The target was a type 1 glutamine amidotransferase-like domain-containing protein from Streptococcaceae.

Target sequence: MVRKLFLTSYFKEVATFLPEFAGELYEKKIVFIPTASNVEKVNFFVNSGKKALENLGAIVDVLDLSTANEKEMKAKIADNDIIYVTGGNTFFLLQEMKRTGADILIKNAINSGKIYIGESAGAIITAPNIEYISSMDSIKKSPQFK

Starting binder sequence: DTAVEAMFASGGFALALRLDPSPRSRRRSRARLRRELREFLARVPDDNPEAAAIRAALDEALESGELGFLLGDDE

Here is the predicted structure of the unmutated complex.
């Protein structure tokens, strides 16, 4: 199955390109995973990304891996058309995805044809080797503030 | 049907990937995609972590068609 990924630095700034890739977003259901931002003081990009999706007409279904139970997690990943993972702390995101089994569920969803959208940390975790991040000693939020 | 498109705005960038896992598709697209990746990387700082993640995802697409952490056994 062709795998479809839209990997971004700051989703709000490139959101208008998404329909060219994904088709019309009107009433598309998107599971929105803001878990990476839970341990961050600065998280304006989470709300900005969510609003940008809503402005495209999408229906946003929030799933926080840190608080969801297994049934909720499985249902929301299965029932939505698109998976969106926000920026934040990359290692925390990896920890929670591994702990919950969301990593396997998301992989299977992408392999079945669901679109994956990753912002910053959400893009970074798709890389085969995330050791590049340890060389920075800190977690970056968005390139527009650096 | 492997395709890569780089998109830039004043405050951000995106890499849109369609990854055909077949070895033939990866081989046919390799030279064009590497050229596009080099052009993309010339426009961002070497130490930008988002660019590094996108570079790694593209390299994975060109070699195996598997995403690391989410799609591959190796990460």
């Amino acid at each position: 199955m062709v795998r479809k990924l839209f990997l971004t630095s700051y989703f709000k700034e490139v959101a208008t390109f998404l329909p060219e890739f994904a088709g019309e977003l009107y009433e598309k259901k998107i599971v929105f995973i803001p878990t990476a931002s839970n341990v961050e003081k600065v998280n304006f990009f989470v709300n900005s990304g969510k609003k940008a999706l809503e402005n495209l007409g999408a229906i946003v279904d929030v799933l926080d891996l840190s608080t969801a139970n297994e049934k909720e997690m499985k249902a929301k990943i299965a029932d939505n058309d698109i998976i969106y993972v926000t920026g934040g702390n990359t290692f925390f995101l990896l920890q929670e995805m591994k702990r919950t089994g969301a990593d396997i569920l998301i992989k299977n969803a992408i392999n079945s044809g669901k679109i994956y959208i990753g912002e910053s940390a959400g893009a970074i975790i798709t890389a085969p080797n995330i050791e590049y991040i340890s060389s920075m000693d800190s977690i970056k939020k968005s390139p527009q503030f650096k | 049907d492997t395709a890569v498109e780089a998109m830039f705005a004043s405050g951000g960038f995106a890499l849109a990937l369609r990854l055909d896992p077949s070895p033939r598709s990866r081989r046919r697209s390799r030279a064009r995609l590497r050229r596009e990746l080099r052009e993309f990387l010339a426009r961002v700082p070497d130490d930008n972590p988002e660019a590094a993640a996108i570079r790694a995802a593209l390299d994975e697409a060109l070699e195996s068609g598997e995403l690391g952490f989410l799609l591959g056994d190796d990460e």

All structures and outcomes here were predicted by computer, and none was checked by experiment.

The first design changed the starting binder with P21→E, E50→P and F69→H. P21 had grazed target M1 and R3, E50 had hydrogen-bonded to target S120, and F69 had rested against target L94, M97, K98, D103 and I125. Recognition of the target was predicted to deteriorate, so the start remained the baseline. E21 gained a salt bridge to target R3, but P50 had no stable contact and H69 met only target P128. Losing the phenylalanine's largely hydrophobic seat may have outweighed the gain.

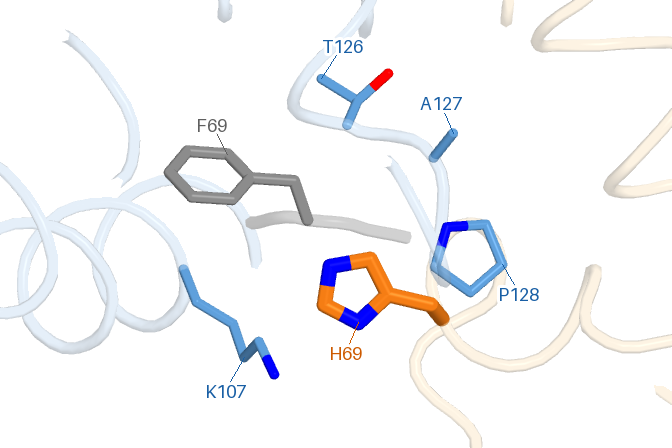
F69→H is shown with target K107, T126, A127 and P128, with the old side chain gray, the new one orange and target residues blue. Dashes in these pictures mark polar contacts in a single prediction; the text counts only contacts that most of the models share.

Next came E5→R and L67→P. E5 had sat near the like-charged target E20, and L67 had brushed target R3 and T126. The pair made for a better predicted binder and became the baseline. R5 formed a salt bridge with target E20, P67 made no lasting contact, and the binder shifted, bringing its A61 against target A127. Turning repulsion into attraction plausibly helped, though the proline may also have contributed.

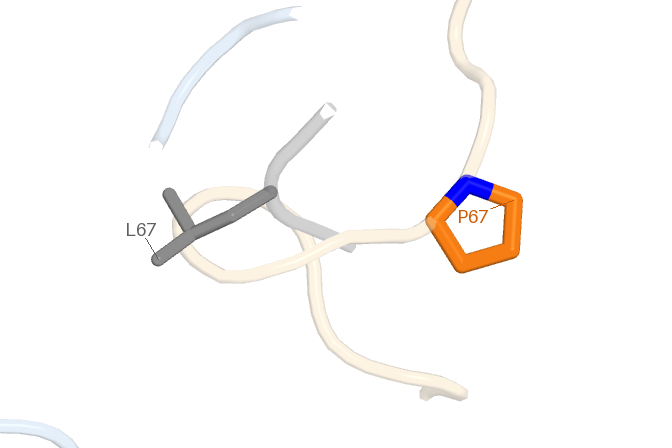
L67→P is shown with no target residue close enough to draw.

F69→L and L70→P altered the binder's C-terminal loop. F69 now lay among target D103, I106, K107, I110, Y116, I125 and T126, while L70 hydrogen-bonded to target R3 and T126. Computationally, this design bound less favorably than the baseline. The pose moved, leaving L69 against only target T126 and P70 just reaching target I125. Leucine probably could not replace the ring, and proline has no backbone NH to donate.

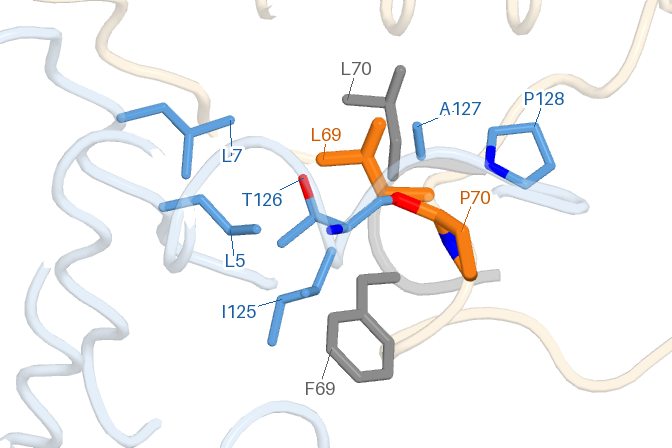
F69→L and L70→P are shown with target L5, L7, I125 and T126.

L19→V was paired with D20→I. L19, in the binder's second strand, had contacted target R3 through both backbone and side chain, while D20 had no regular partner. The design lost heavily on predicted binding. V19 kept only the backbone bond, I20 found no partner, and binder D73 lost a salt bridge to target K107. Valine may have been too short, though that hardly explains so large a drop.

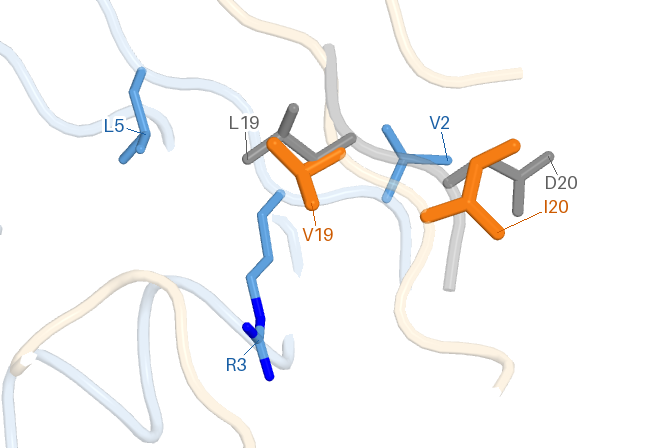
L19→V and D20→I are shown with target V2, R3 and L5.

R5→G and L17→A trimmed both binder strands. R5 had paired with target E20, and L17 had bonded to the backbone of target L5 and leaned against that residue. Recognition was expected to deteriorate sharply. G5 lost the salt bridge and A17 retained only the backbone bond, suggesting that strand pairing needed support from side chains.

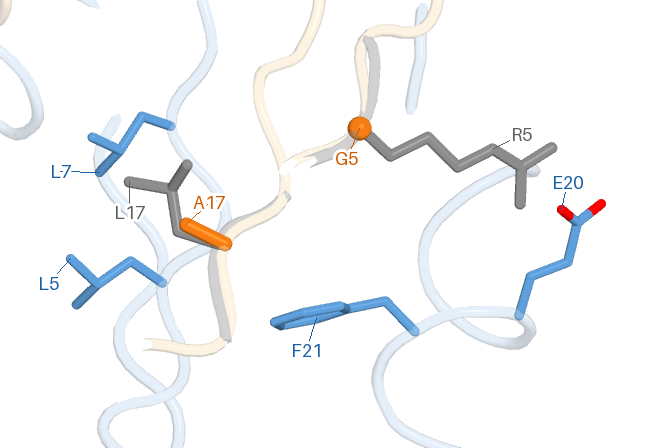
L17→A and R5→G are shown with target L5, L7, E20 and F21.

Another design combined I54→F, A61→E and L71→N. In the binder's second helix, I54 had touched target S9 and A123, and A61 target A127. L71 had skimmed target R3. These made for a worse predicted binder. F54 met target L7 instead, E61 had no stable contact, and N71 hydrogen-bonded to the backbone of target T126. Larger side chains may have disturbed the helix's close fit.

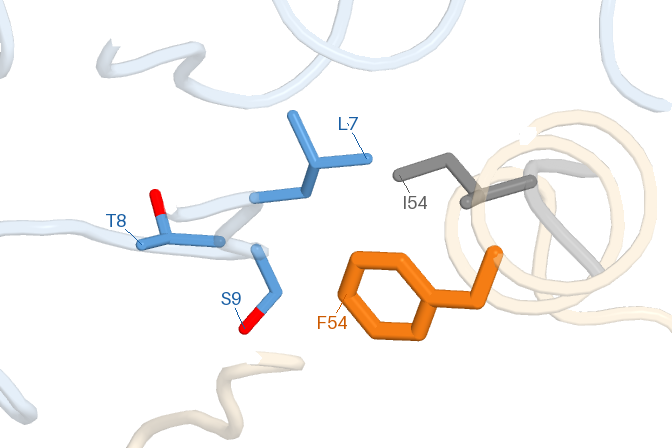
I54→F is shown with target L7, T8 and S9.

F13→L came with E50→Y. F13 had lain against target S9 and hydrogen-bonded to it, while E50 had touched target S9 and bonded to target S120. Computationally, this binder compared very unfavorably with the baseline. No reliable placement emerged, so there were no new contacts to interpret. Both mutations altered partners of target S9, which may tolerate little change around it.

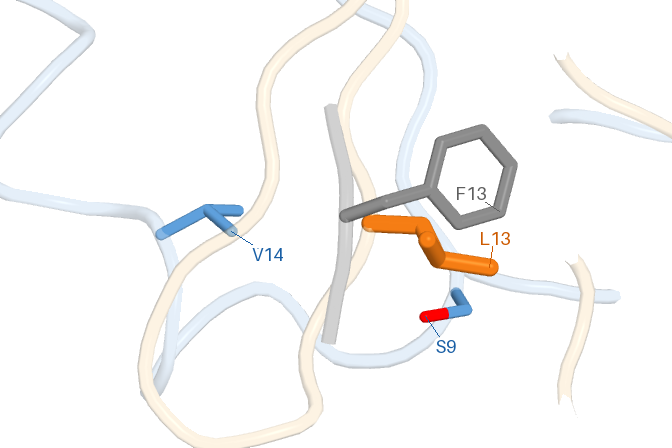
F13→L is shown with target S9 and V14.

L19→I and E60→P followed. L19 had held its backbone and side-chain contacts with target R3, and E60 had no consistent partner. Against the baseline, the pair lost on predicted binding. The pose shifted, P60 reached target Y132, and I19, like valine before it, kept only the backbone bond. Branching near the backbone may fit poorly there, and proline may have strained the helix.

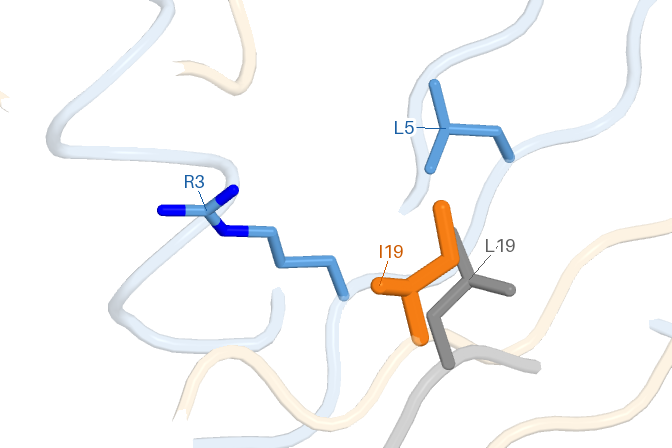
L19→I is shown with target R3 and L5.

R5→K and I54→M replaced the partner of target E20 and a residue touching target S9 and A123. Recognition was predicted to deteriorate. K5 preserved the salt bridge and M54 reached target L7, T8 and A123, but binder A57 and A61 lost hold of target I124 and A127. As with phenylalanine, a longer residue at 54 may have unseated the helix.

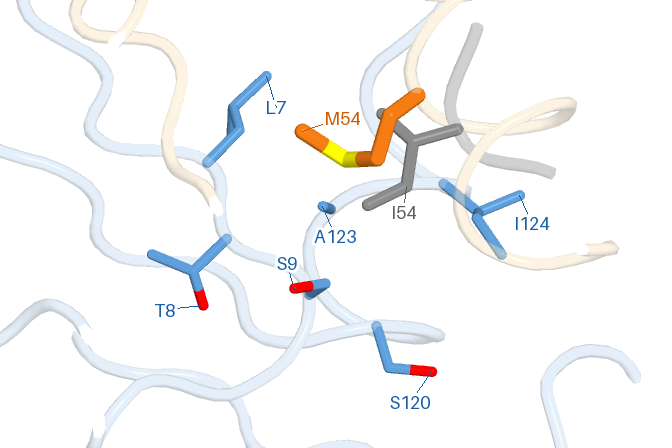
I54→M is shown with target L7, T8, S9 and A123.

L15→P and R18→T both fell in the second strand. L15 had bonded to the backbone of target L7. R18 had hydrogen-bonded to target F21 while lying against the like-charged target K4. The mutations made for a much worse predicted binder, with no dependable pose. Proline was the likelier cause, since its missing NH and rigid ring tend to disrupt strand pairing.

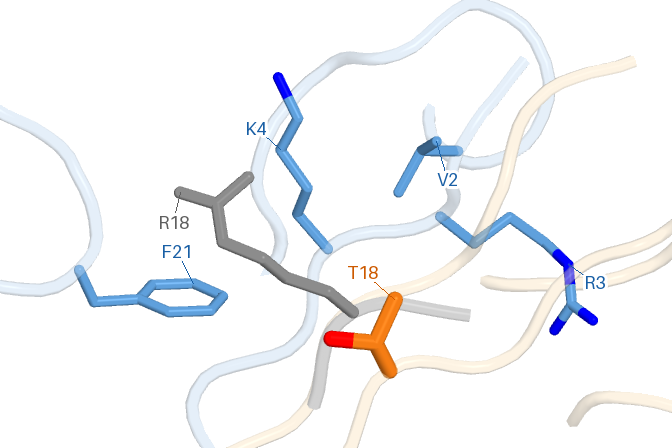
R18→T is shown with target V2, R3, K4 and F21.

A14→L, L19→S and E66→Q were then combined. A14 had nestled against target F6 and V14, L19 had engaged target R3, and E66 had grazed target N129. In the computation, this design bound far less favorably than the baseline. Its position on the target was uncertain. Crowding at 14 or the loss of leucine at 19 could have been responsible.

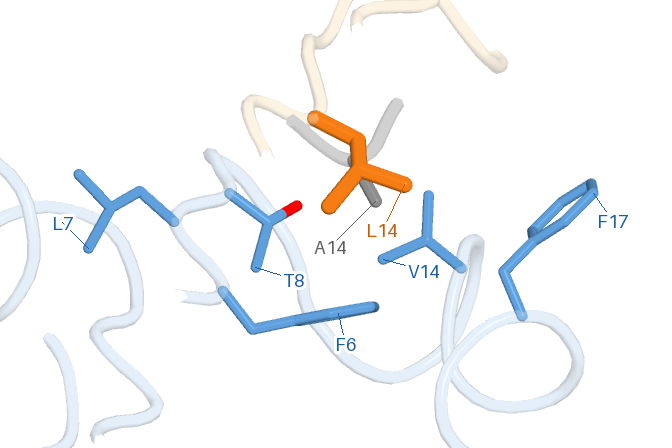
A14→L is shown with target F6, L7, T8, V14 and F17.

R18→T and E66→Q returned alongside P49→R. R18 had contacted target K4 and F21, E66 had brushed target N129, and P49 had no steady partner. This design won on predicted binding and became the baseline. T18 touched the target only lightly, Q66 settled against target P128, and binder L17 reached target L7, while R49 made no stable contact. Removing a positive charge beside target K4 may have helped, though no mutation was isolated. The result also pointed to the other mutations in those two earlier designs as the trouble.

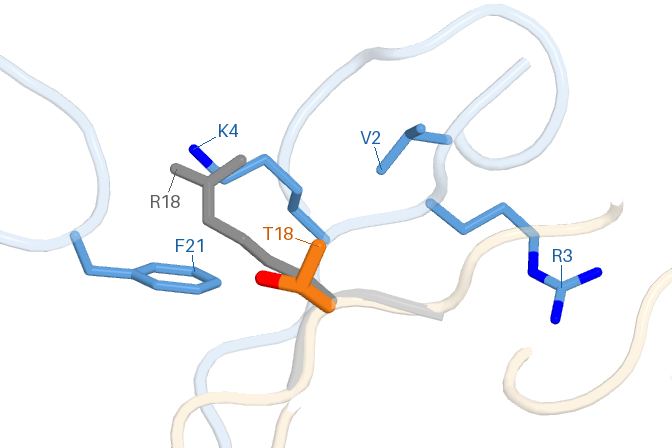
R18→T is shown with target V2, R3, K4 and F21.

R49→P, E60→A and L70→G came next. R49 had been free of lasting contacts, E60 had skimmed target A127, P128 and N129, and L70 had hydrogen-bonded to target R3 and T126. Recognition was expected to deteriorate greatly. P49 and A60 made little or no contact, G70 bonded to target A127 instead, and the binder shifted, losing its L58 contact with target L7. Flexible glycine may have let the loop slip.

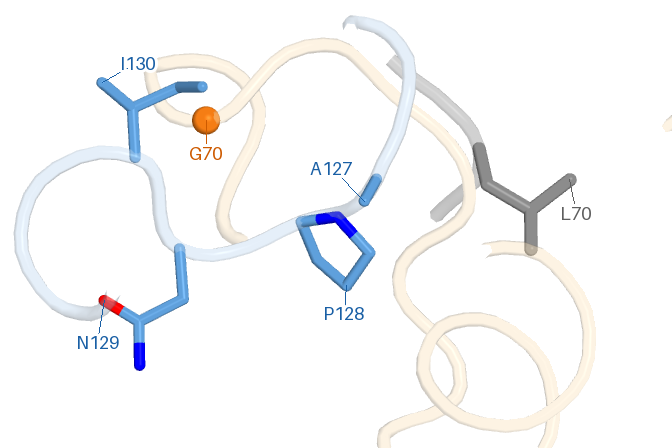
L70→G is shown with target A127, P128, N129 and I130.

M7→Y, L15→V and D73→N were made together. M7 had rested on target F6 and F17, L15 had paired with target L7, and D73 had formed a salt bridge with target K107. They made for an essentially unchanged predicted binder, and the baseline stood. Y7 kept methionine's partners and added target E20, V15 kept the backbone bond, and N73 lost the salt bridge. Gains and losses in the shifted pose may have canceled.

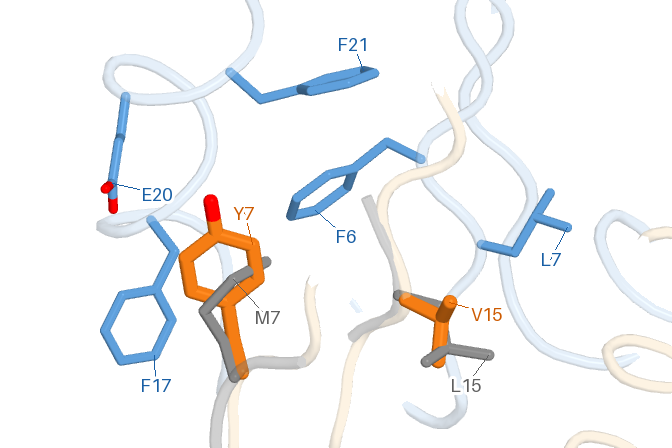
M7→Y and L15→V are shown with target F6, L7, F17, E20 and F21.

G12→V, A14→I and L58→F each added bulk. G12 had grazed target S9, E13 and V14, A14 had touched target F6, T8 and V14, and L58 had met target L7. Computationally, the design compared very poorly with the baseline. V12 reached target Y10, I14 target F17 and F58 target A127, but binder A9, L17 and E50 lost contacts. The larger side chains may have displaced their neighbors.

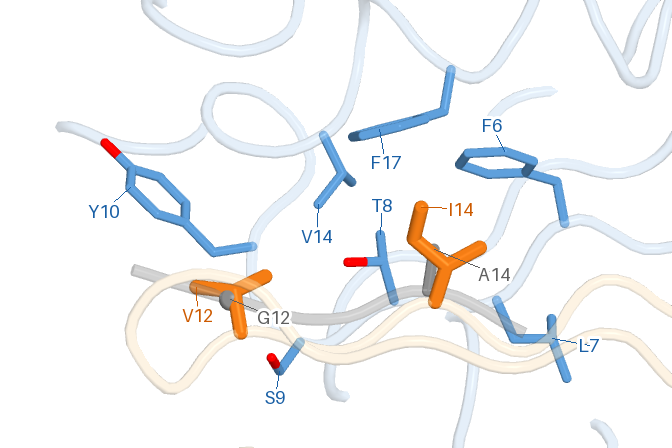
A14→I and G12→V are shown with target F6, T8, Y10, V14 and F17.

S22→D and G68→S changed two loops. S22 had no regular partner, and G68 had only brushed target K107 and T126. The pair came out ahead on predicted binding and became the baseline. D22 remained free, but S68 lay against target A127 and P128. Binder F69 gained hydrogen bonds to target R3 and T126, and L70 reached target L5. Serine, less flexible than glycine, may have steadied the loop, although an indirect effect of D22 remained possible.

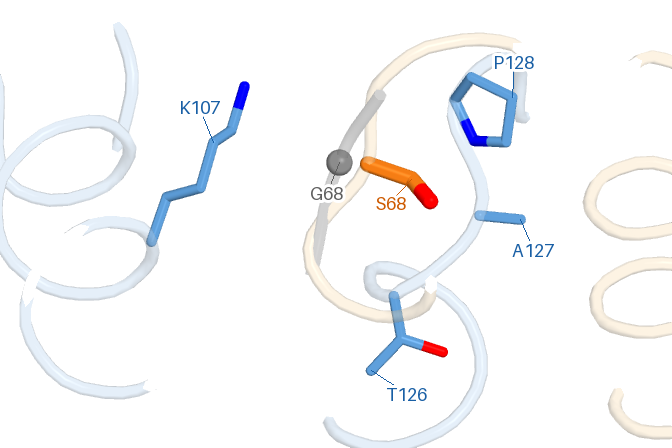
G68→S is shown with target K107, T126, A127 and P128.

L15→V reappeared with P21→V. L15 had bonded to target L7, and P21 had rested against target M1 and V2. Recognition was predicted to deteriorate. V15 kept its bond and V21 gained one to the backbone of target M1, but the pose moved, and binder L19, A57 and L58 lost contacts. Since V15 had appeared in a tied design, losing the proline was the more likely cause.

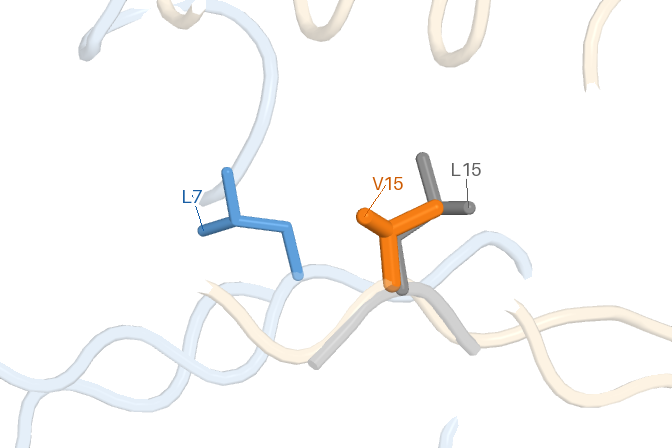
L15→V is shown with target L7.

A14→I was also tried with D20→T. A14 had fitted against target F6 and V14, while D20 had no stable contact. These made for a far worse predicted binder. I14 added target F17 and T20 touched target V2, but binder M7, L17 and P21 lost contacts. Every design enlarging A14 had fared badly, suggesting limited room, although both designs replacing D20 had fared badly too.

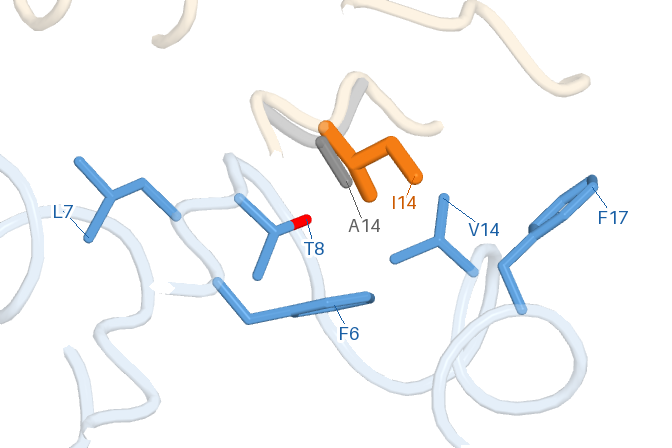
A14→I is shown with target F6, L7, T8, V14 and F17.

The best design overall carried E5→R, R18→T, S22→D, P49→R, E66→Q, L67→P and G68→S. It was predicted to bind far better than the start, with a confidently modelled interface.

Final binder sequence: DTAVRAMFASGGFALALTLDPDPRSRRRSRARLRRELREFLARVPDDNREAAAIRAALDEALESGQPSFLLGDDE

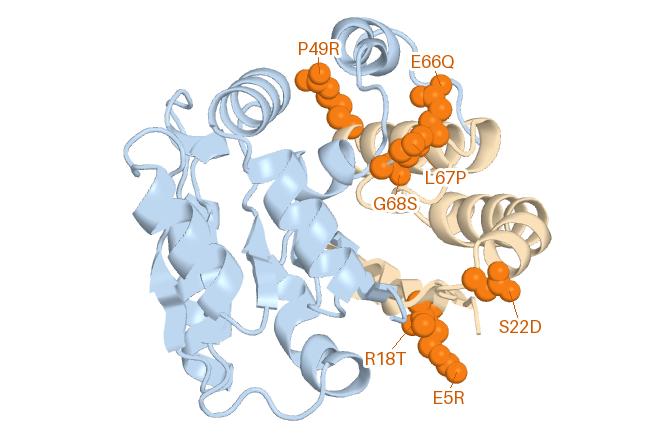
The whole final complex is shown with the target pale blue, the binder pale orange and the side chains that differ from the start as orange spheres.

The predictions favored a binder that paired its strand with the target's, through backbone bonds from binder F13, L15, L17 and L19 to target S9, L7, L5 and R3. The preferred side chains were a small alanine at 14 against target F6 and V14, and leucines at 17 and 19, with proline following at 21. In the binder's helix, E50 bonded to target S120, while compact hydrophobic A53, I54, A57 and A61 covered target A123, I124 and A127. In the loop, the predictions favored an aromatic F69 among target I106, I110, Y116 and I125, flanked by S68 and L70 and held by backbone bonds to target T126.

They also leaned toward a neutral binder residue near target K4 and a positive one near target E20, although the R5 salt bridge was not among the final contacts. They disfavored proline within the pairing strand, added bulk at 14 or 54, and replacing L19, D20, F69 or L70. Because mutations always came in groups, each of these preferences remained an inference.